Student: The target is a diguanylate phosphodiesterase from Sulfobacillus, and its site is a largely helical, hydrophobic patch bordered by loops and arginines.

The target sequence is: MATTNRMIKRFQQLMETDTGIRTVFQPVMPLTGSTPIGYEALSRGPSPWLAKPAELFRMARELGQSAILDRLCFRTALKNFRAQAATESLLFINVLPESLESRHIAAAQVAEWAHQADVSPKQIVLEITEEPVHDWPGFMQAVDQFRYYGMRLALDDVGSGHSNFVMLSDLLPDYVKLDWQFVRLTRMRPVRQLLVEALVRFADQIGSQIVAEGIESREDAEVFQLLGVPLGQGFYYHQSA

The starting minibinder, 71 residues long, is: MKLSEEEIYKRLKNLLKKALKDLFFDLLEAYKEFRKDGDDPEDKKIVKKLMKNVYEVTGDEELKKIYDKLD

Predicted starting complex, target first:
Amino acid sequence: MATTNRMIKRFQQLMETDTGIRTVFQPVMPLTGSTPIGYEALSRGPSPWLAKPAELFRMARELGQSAILDRLCFRTALKNFRAQAATESLLFINVLPESLESRHIAAAQVAEWAHQADVSPKQIVLEITEEPVHDWPGFMQAVDQFRYYGMRLALDDVGSGHSNFVMLSDLLPDYVKLDWQFVRLTRMRPVRQLLVEALVRFADQIGSQIVAEGIESREDAEVFQLLGVPLGQGFYYHQSA
Amino acid sequence: MKLSEEEIYKRLKNLLKKALKDLFFDLLEAYKEFRKDGDDPEDKKIVKKLMKNVYEVTGDEELKKIYDKLD
Repeated sequence: MATTNRMIKRFQQLMETDTGIRTVFQPVMPLTGSTPIGYEALSRGPSPWLAKPAELFRMARELGQSAILDRLCFRTALKNFRAQAATESLLFINVLPESLESRHIAAAQVAEWAHQADVSPKQIVLEITEEPVHDWPGFMQAVDQFRYYGMRLALDDVGSGHSNFVMLSDLLPDYVKLDWQFVRLTRMRPVRQLLVEALVRFADQIGSQIVAEGIESREDAEVFQLLGVPLGQGFYYHQSA
Repeated sequence: MKLSEEEIYKRLKNLLKKALKDLFFDLLEAYKEFRKDGDDPEDKKIVKKLMKNVYEVTGDEELKKIYDKLD
């Protein structure tokens, strides 16, 4: 969809002031319990034009400012997290590979921001989006630096995309997230259930935990629990609050 | 007795190769369980695509031979 001049102006104003980004925190839940292990930080832009992250980041890409926006969202999430959760809760923060490659989000800087926000780096889980990596050695060097500070990794969209297994083999993430579109039909599809079980066994072997996204009902949660999935997110868990 | 960084890296790579081989065979089992009259053909395509991704990442020619016979 084409970007209008009004939307461009609003985006530029947002980037100039630091005050238009809000953070919403979505719980990451064990399927066998009621206490979140942590929260995923989800960025929201100013209403009504840029409220959704997809529109916000689409605009940033069109203007060549993805890494700058990503840094703003990341820092905002850290600033807002202490009021949201207990001192031991994990914070899952989305990050673009481009932001790590360019050092717009660098490990030492994040450690300093975490300290200022009274958050231990060990609470931070970098949720790496499936965007392309253009400088693989530089990307992996950045990742190693984050791990040096005790930060963990999550990888999005595993099980649906071709490139995810390349990243999986090199990153060995602590968490692997199954996309909501993949998740939503599993209860009704026996072969997909076998696929999920295979992915659970794989994750167990490499020391990773699967997070099933988009769980909207108790029935879906129960199926994923029976398939061995340890963690979930979705609207269902918002209702139980 | 501590392992060197080189030894730890080697063990992790071997673990990953084994885990990927195990995944391939688990996916093969799911592929063989597909029923034409009861299962959604999209799921068969997804499983087969994932099997391809797995053998390509491993570079294992024996897995590729198995994959090539699935049609």

How do they fit together?

Tutor: Every structure and binding outcome here is computed, not measured. Residues numbered above 71 are the target's in what follows, and the rest are the binder's. Two binder helices lay L16, L20, L23, V47, L50, V54 and V57 across a surface that includes the target's F165, L195 and F202. At the border, binder D26, D40 and D43 form salt bridges with the arginines. Each mutant is made from, and compared with, the best design so far, called the template.

Student: What happens with N14->R + N53->Q?

Tutor: N14, on the first helix, has no lasting target contact. N53, on the second, hydrogen-bonds to H162 and rests against H162 and F165. The mutant comes out ahead in the prediction and becomes the template. R14 finds no steady partner, while Q53 keeps F165 and loses H162, so the contacts don't explain the gain.

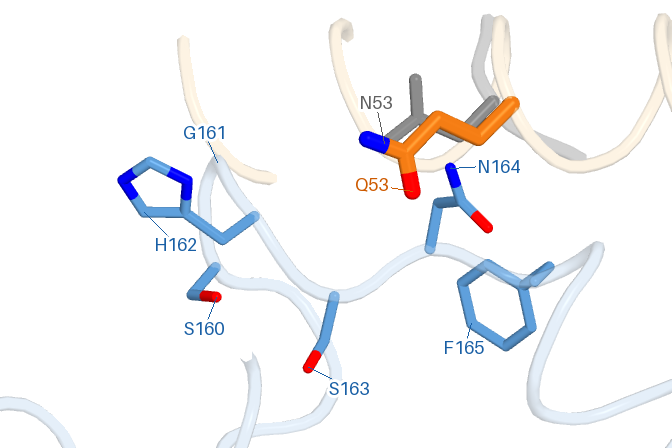
Binder swap N53->Q is shown with the old side chain gray, the new one orange and target residues S160 through F165 blue. These views use one predicted model apiece and draw its polar contacts as dashes; a bond that most other predictions lack is treated as absent in the text.

Student: And L23->I + V57->M?

Tutor: L23, on the first helix, lies against F165, A198 and F202, and V57, on the second, against F165 and V166. Computed binding goes down sharply, so the template stays. No reliable arrangement of the complex emerges, leaving no new contacts to read. Reshaping two side chains around F165 may spoil the fit, but neither can be blamed alone.

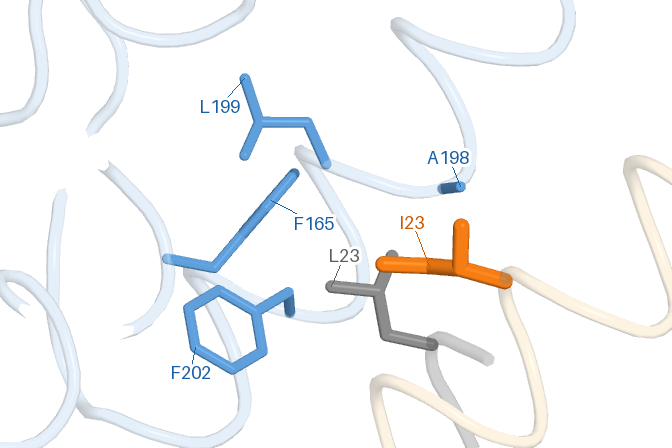
Binder swap L23->I is shown with target F165, A198, L199 and F202.

Student: What about M1->H + D39->G?

Tutor: M1 has no regular target partner, while D39, in the loop between the helices, touches V191. This mutant ranks lower and is dropped. Neither new residue holds a contact. Glycine removes the side chain beside V191 and may loosen the loop, a plausible cause.

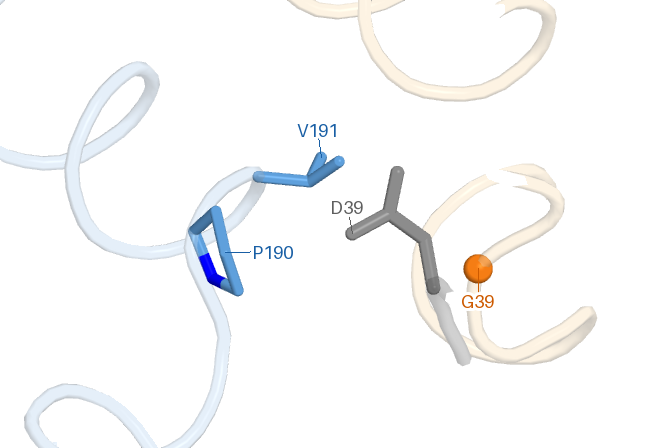
Binder swap D39->G appears beside target P190 and V191.

Student: How does D39->G + V57->I fare?

Tutor: The template's D39 meets V191, and V57 meets F165 and V166. The pair is computed to be unfavorable and isn't kept. I57 retains both partners, while G39 again loses V191. Two setbacks sharing the glycine cast suspicion on it, though it never appears alone.

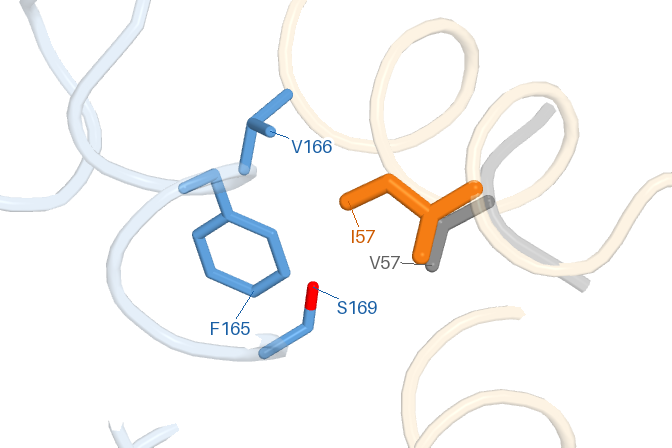
Binder swap V57->I is drawn with target F165, V166 and S169.

Student: What does L16->F + F34->K do?

Tutor: L16, on the first helix, touches S169, L172 and F202, and loop residue F34 touches V191. Computed binding is about unchanged, so the template stands. F16 additionally reaches L168 and I206, but both K34 and D39 lose V191. The gain and loss may cancel, or neither may matter much.

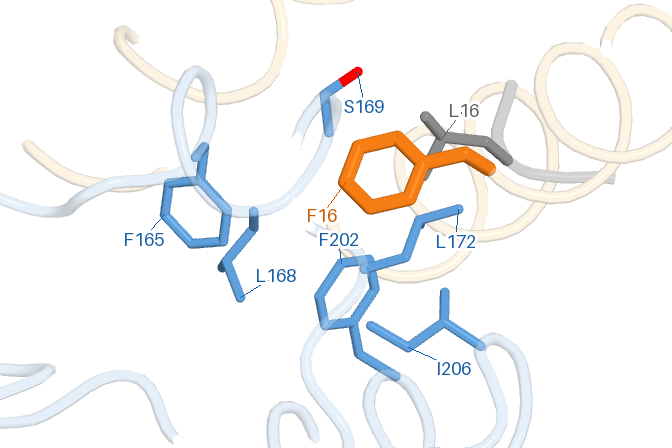
Binder swap L16->F appears among target F165, L168, S169, L172, F202 and I206.

Student: And V47->F + Q53->V?

Tutor: Both sit on the second helix, V47 against L195 and Q53 against F165. The swaps are predicted to destabilize the complex severely and are discarded. The binder's placement is too uncertain to assign contacts. A rigid ring may crowd L195, and valine is shorter and less suited to a helix than glutamine, so either could contribute.

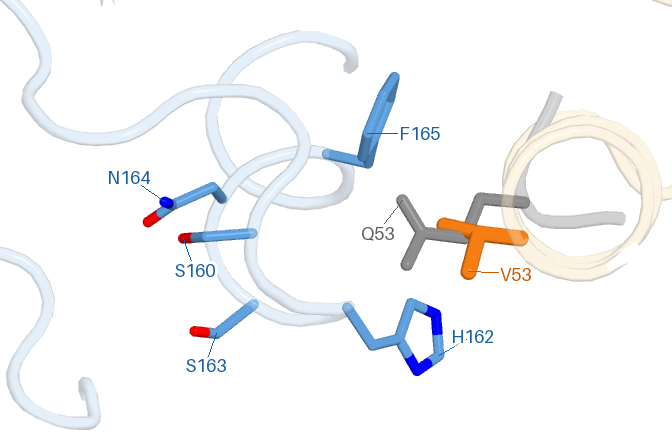
Binder swap Q53->V is shown with target S160 and H162 through F165.

Student: What comes of L23->V + K49->T?

Tutor: L23 contacts F165, A198 and F202, while K49, on the second helix, only grazes G161. The mutant comes out behind in the prediction and is set aside. V23 keeps the same partners, T49 has no steady one, and Q53 gains a hydrogen bond to the F165 backbone. Valine may fill the space less snugly, and both new residues branch near the backbone, which helices tend to disfavor.

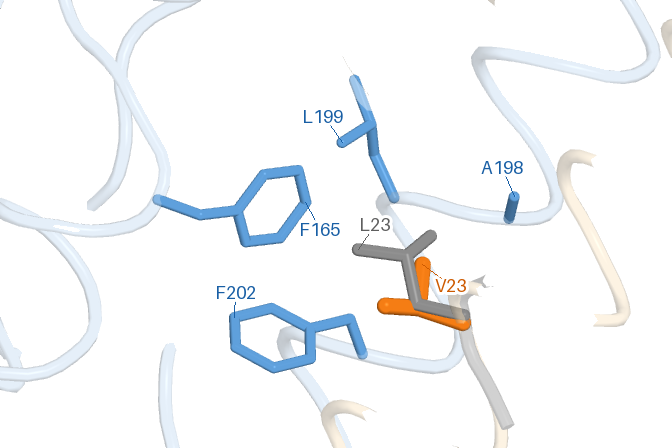
Binder swap L23->V is drawn with target F165, A198, L199 and F202.

Student: How about L15->S + A30->F?

Tutor: On the first helix, L15 brushes Q205 and A30 sits against L194. This mutant ranks far lower, leaving the template in place. S15 still brushes Q205. F30 reaches L194, L195 and A198, but binder E33 loses L194 and F34 loses V191. The ring may wedge that end of the helix away, and serine may weaken the helix itself. Extra contacts at one position needn't mean a better fit.

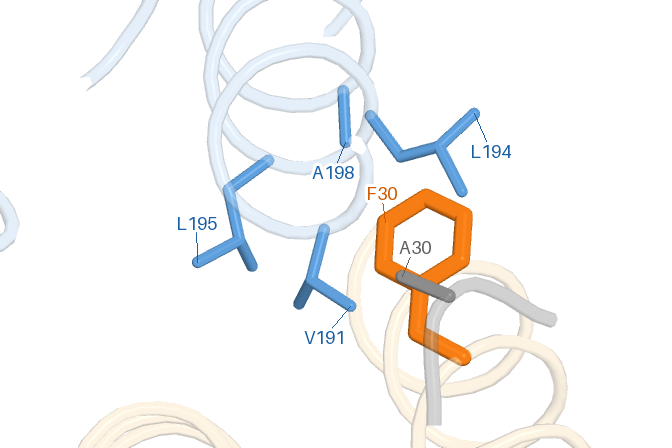
Binder swap A30->F appears with target V191, L194, L195 and A198.

Student: What happens with L20->F + V47->L?

Tutor: L20, on the first helix, touches F202, and V47 touches L195. Computed binding goes up, and both swaps enter the template. F20 spans F165, S169 and F202, and L47 stays on L195, although F34 mostly slips off V191. The new ring probably suits the two target phenylalanines, and leucine may fit L195 well while favoring the helix. Their contributions can't be separated.

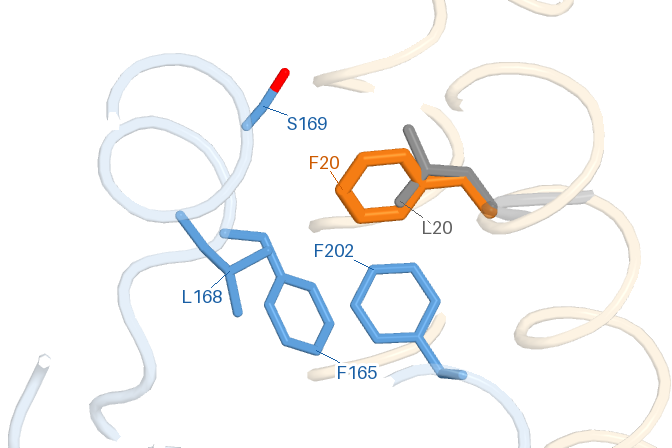
Binder swap L20->F is shown among target F165, L168, S169 and F202.

Student: And A30->T + D40->Y?

Tutor: A30 rests on L194, and loop residue D40 lies against R189, forming a salt bridge. The combination is computed to be unfavorable and is left out. T30 keeps L194, but Y40 trades R189 for V191. F34 regains V191, while E33 loses L194 and D39 loses V191. Losing the charge pair is a likely cost, though threonine may also disturb the helix.

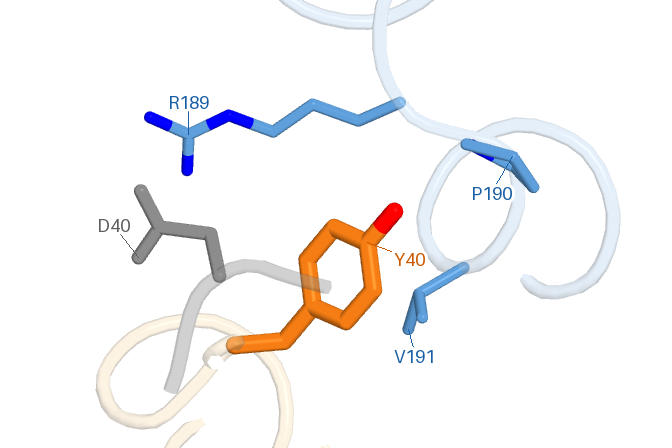
Binder swap D40->Y is drawn beside target R189, P190 and V191.

Student: What about E33->Q + L47->H?

Tutor: E33, ending the first helix, touches L194, and L47 touches L195. The pair is predicted to destabilize the complex, so neither is retained. Q33 keeps L194, and H47 meets both V191 and L195. A polar ring probably suits those hydrophobic residues less than leucine does, and removing a negative charge near an arginine-rich border may also matter.

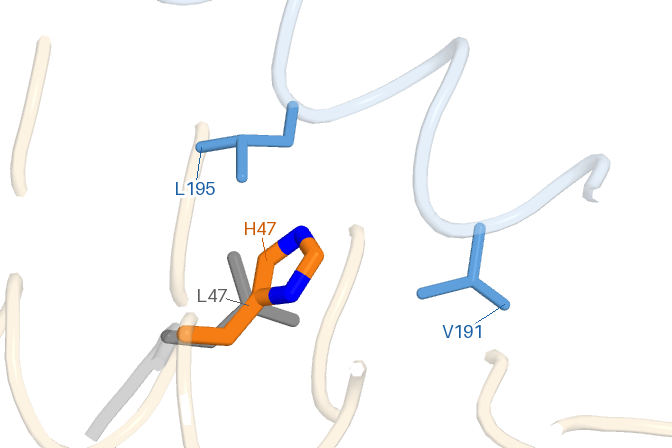
Binder swap L47->H appears with target V191 and L195.

Student: How does L23->I + K49->H do?

Tutor: L23 still meets F165, A198 and F202, and in this template K49 rests on G161. The mutant ranks about level and isn't adopted. I23 adds L199, H49 hydrogen-bonds to the G161 backbone and Q53 to the F165 backbone, while L50 loses L195. Isoleucine's acceptability here points toward V57->M in the earlier steep drop, although the template and accompanying swap differ.

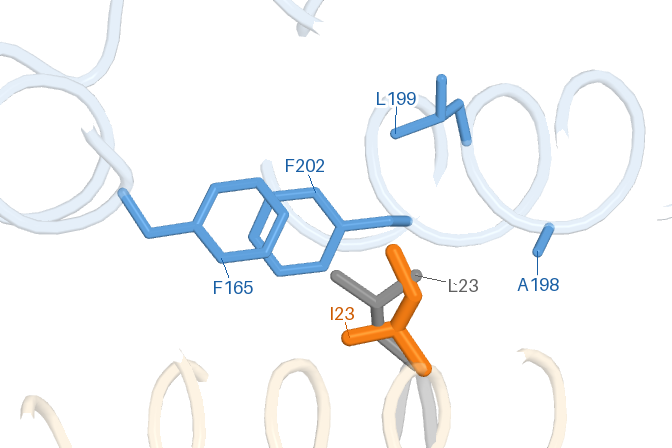
Binder swap L23->I is drawn among target F165, A198, L199 and F202.

Student: And L15->M + Q53->M?

Tutor: L15 skims Q205, while Q53 touches F165 and, in this template, hydrogen-bonds to the S163 backbone. The prediction is essentially a tie, and the template holds. M15 skims Q205 too, and M53 keeps F165 without the hydrogen bond. That bond seems dispensable, at least when a long side chain still covers F165.

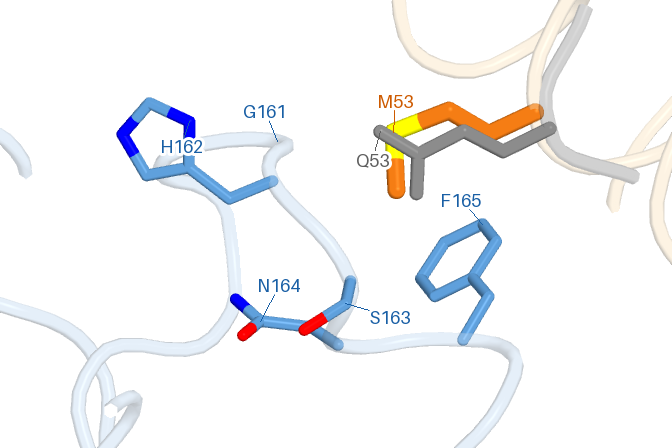
Binder swap Q53->M is shown beside target G161 through F165.

Student: What does F34->W + K49->S do?

Tutor: F34 has only a glancing contact with V191, and K49 lies against G161. Computed binding hardly moves, so neither swap is kept. W34 settles on V191, and S49 and Q53 hydrogen-bond to the backbones of G161 and F165, respectively. However, D39 loses V191, L50 loses L195, and D43 loses its salt bridge with R189. These exchanges may offset one another.

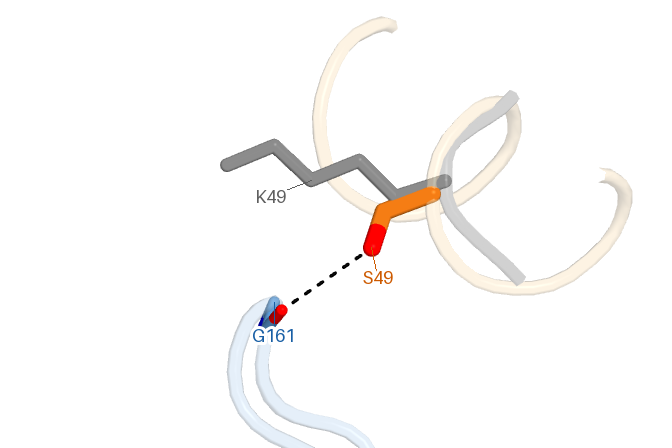
Binder swap K49->S appears next to target G161.

Student: How about L16->K + K49->R?

Tutor: L16 now touches just L172, and K49 touches G161. The pair is computed to be roughly neutral, and the template remains. K16 keeps L172 and hydrogen-bonds to the S169 backbone, while R49 merely brushes G159, S160 and G161. Lysine's hydrocarbon stem probably stands in for leucine at this edge.

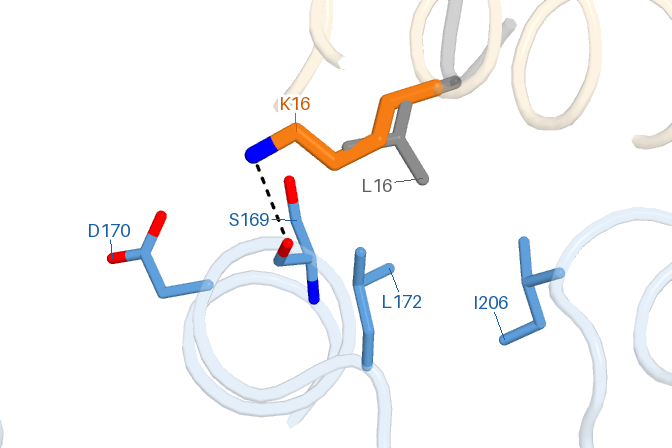
Binder swap L16->K is drawn with target S169, D170, L172 and I206.

Student: Which design is best overall?

Tutor: It carries N14->R + L20->F + V47->L + N53->Q, ranks higher than the start, and has a confidently predicted interface.

Its sequence is: MKLSEEEIYKRLKRLLKKAFKDLFFDLLEAYKEFRKDGDDPEDKKILKKLMKQVYEVTGDEELKKIYDKLD

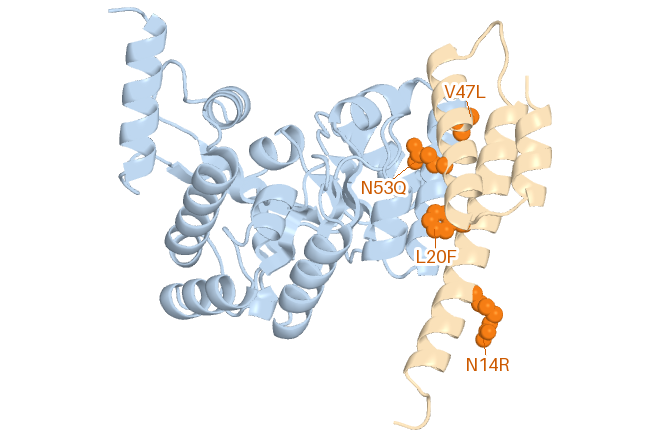
The whole final complex shows the target pale blue, the binder pale orange and side chains differing from the start as orange spheres.

Student: What does this target want from a binder?

Tutor: The predictions favor a closely fitted hydrophobic face, though paired swaps make single-position lessons tentative. Binder F20 and L23 span target F165 and F202, with L50, V54 and V57 also surrounding F165. Position 47 appears to want an aliphatic side chain against L195, position 53 a long one such as glutamine or methionine, and position 30 a small one beside L194.

At the border, they favor keeping binder D39 against V191, and acids facing the target's arginines: D26 with R201, D40 with R189, and D43 with R189 and R192. Positions 16, 34 and 49 seem tolerant. The swaps to avoid, judging by the mutants that rank lower, include rings at 30 or 47, valine at 23 or 53, methionine at 57, glycine at 39 and tyrosine in place of the acid at 40.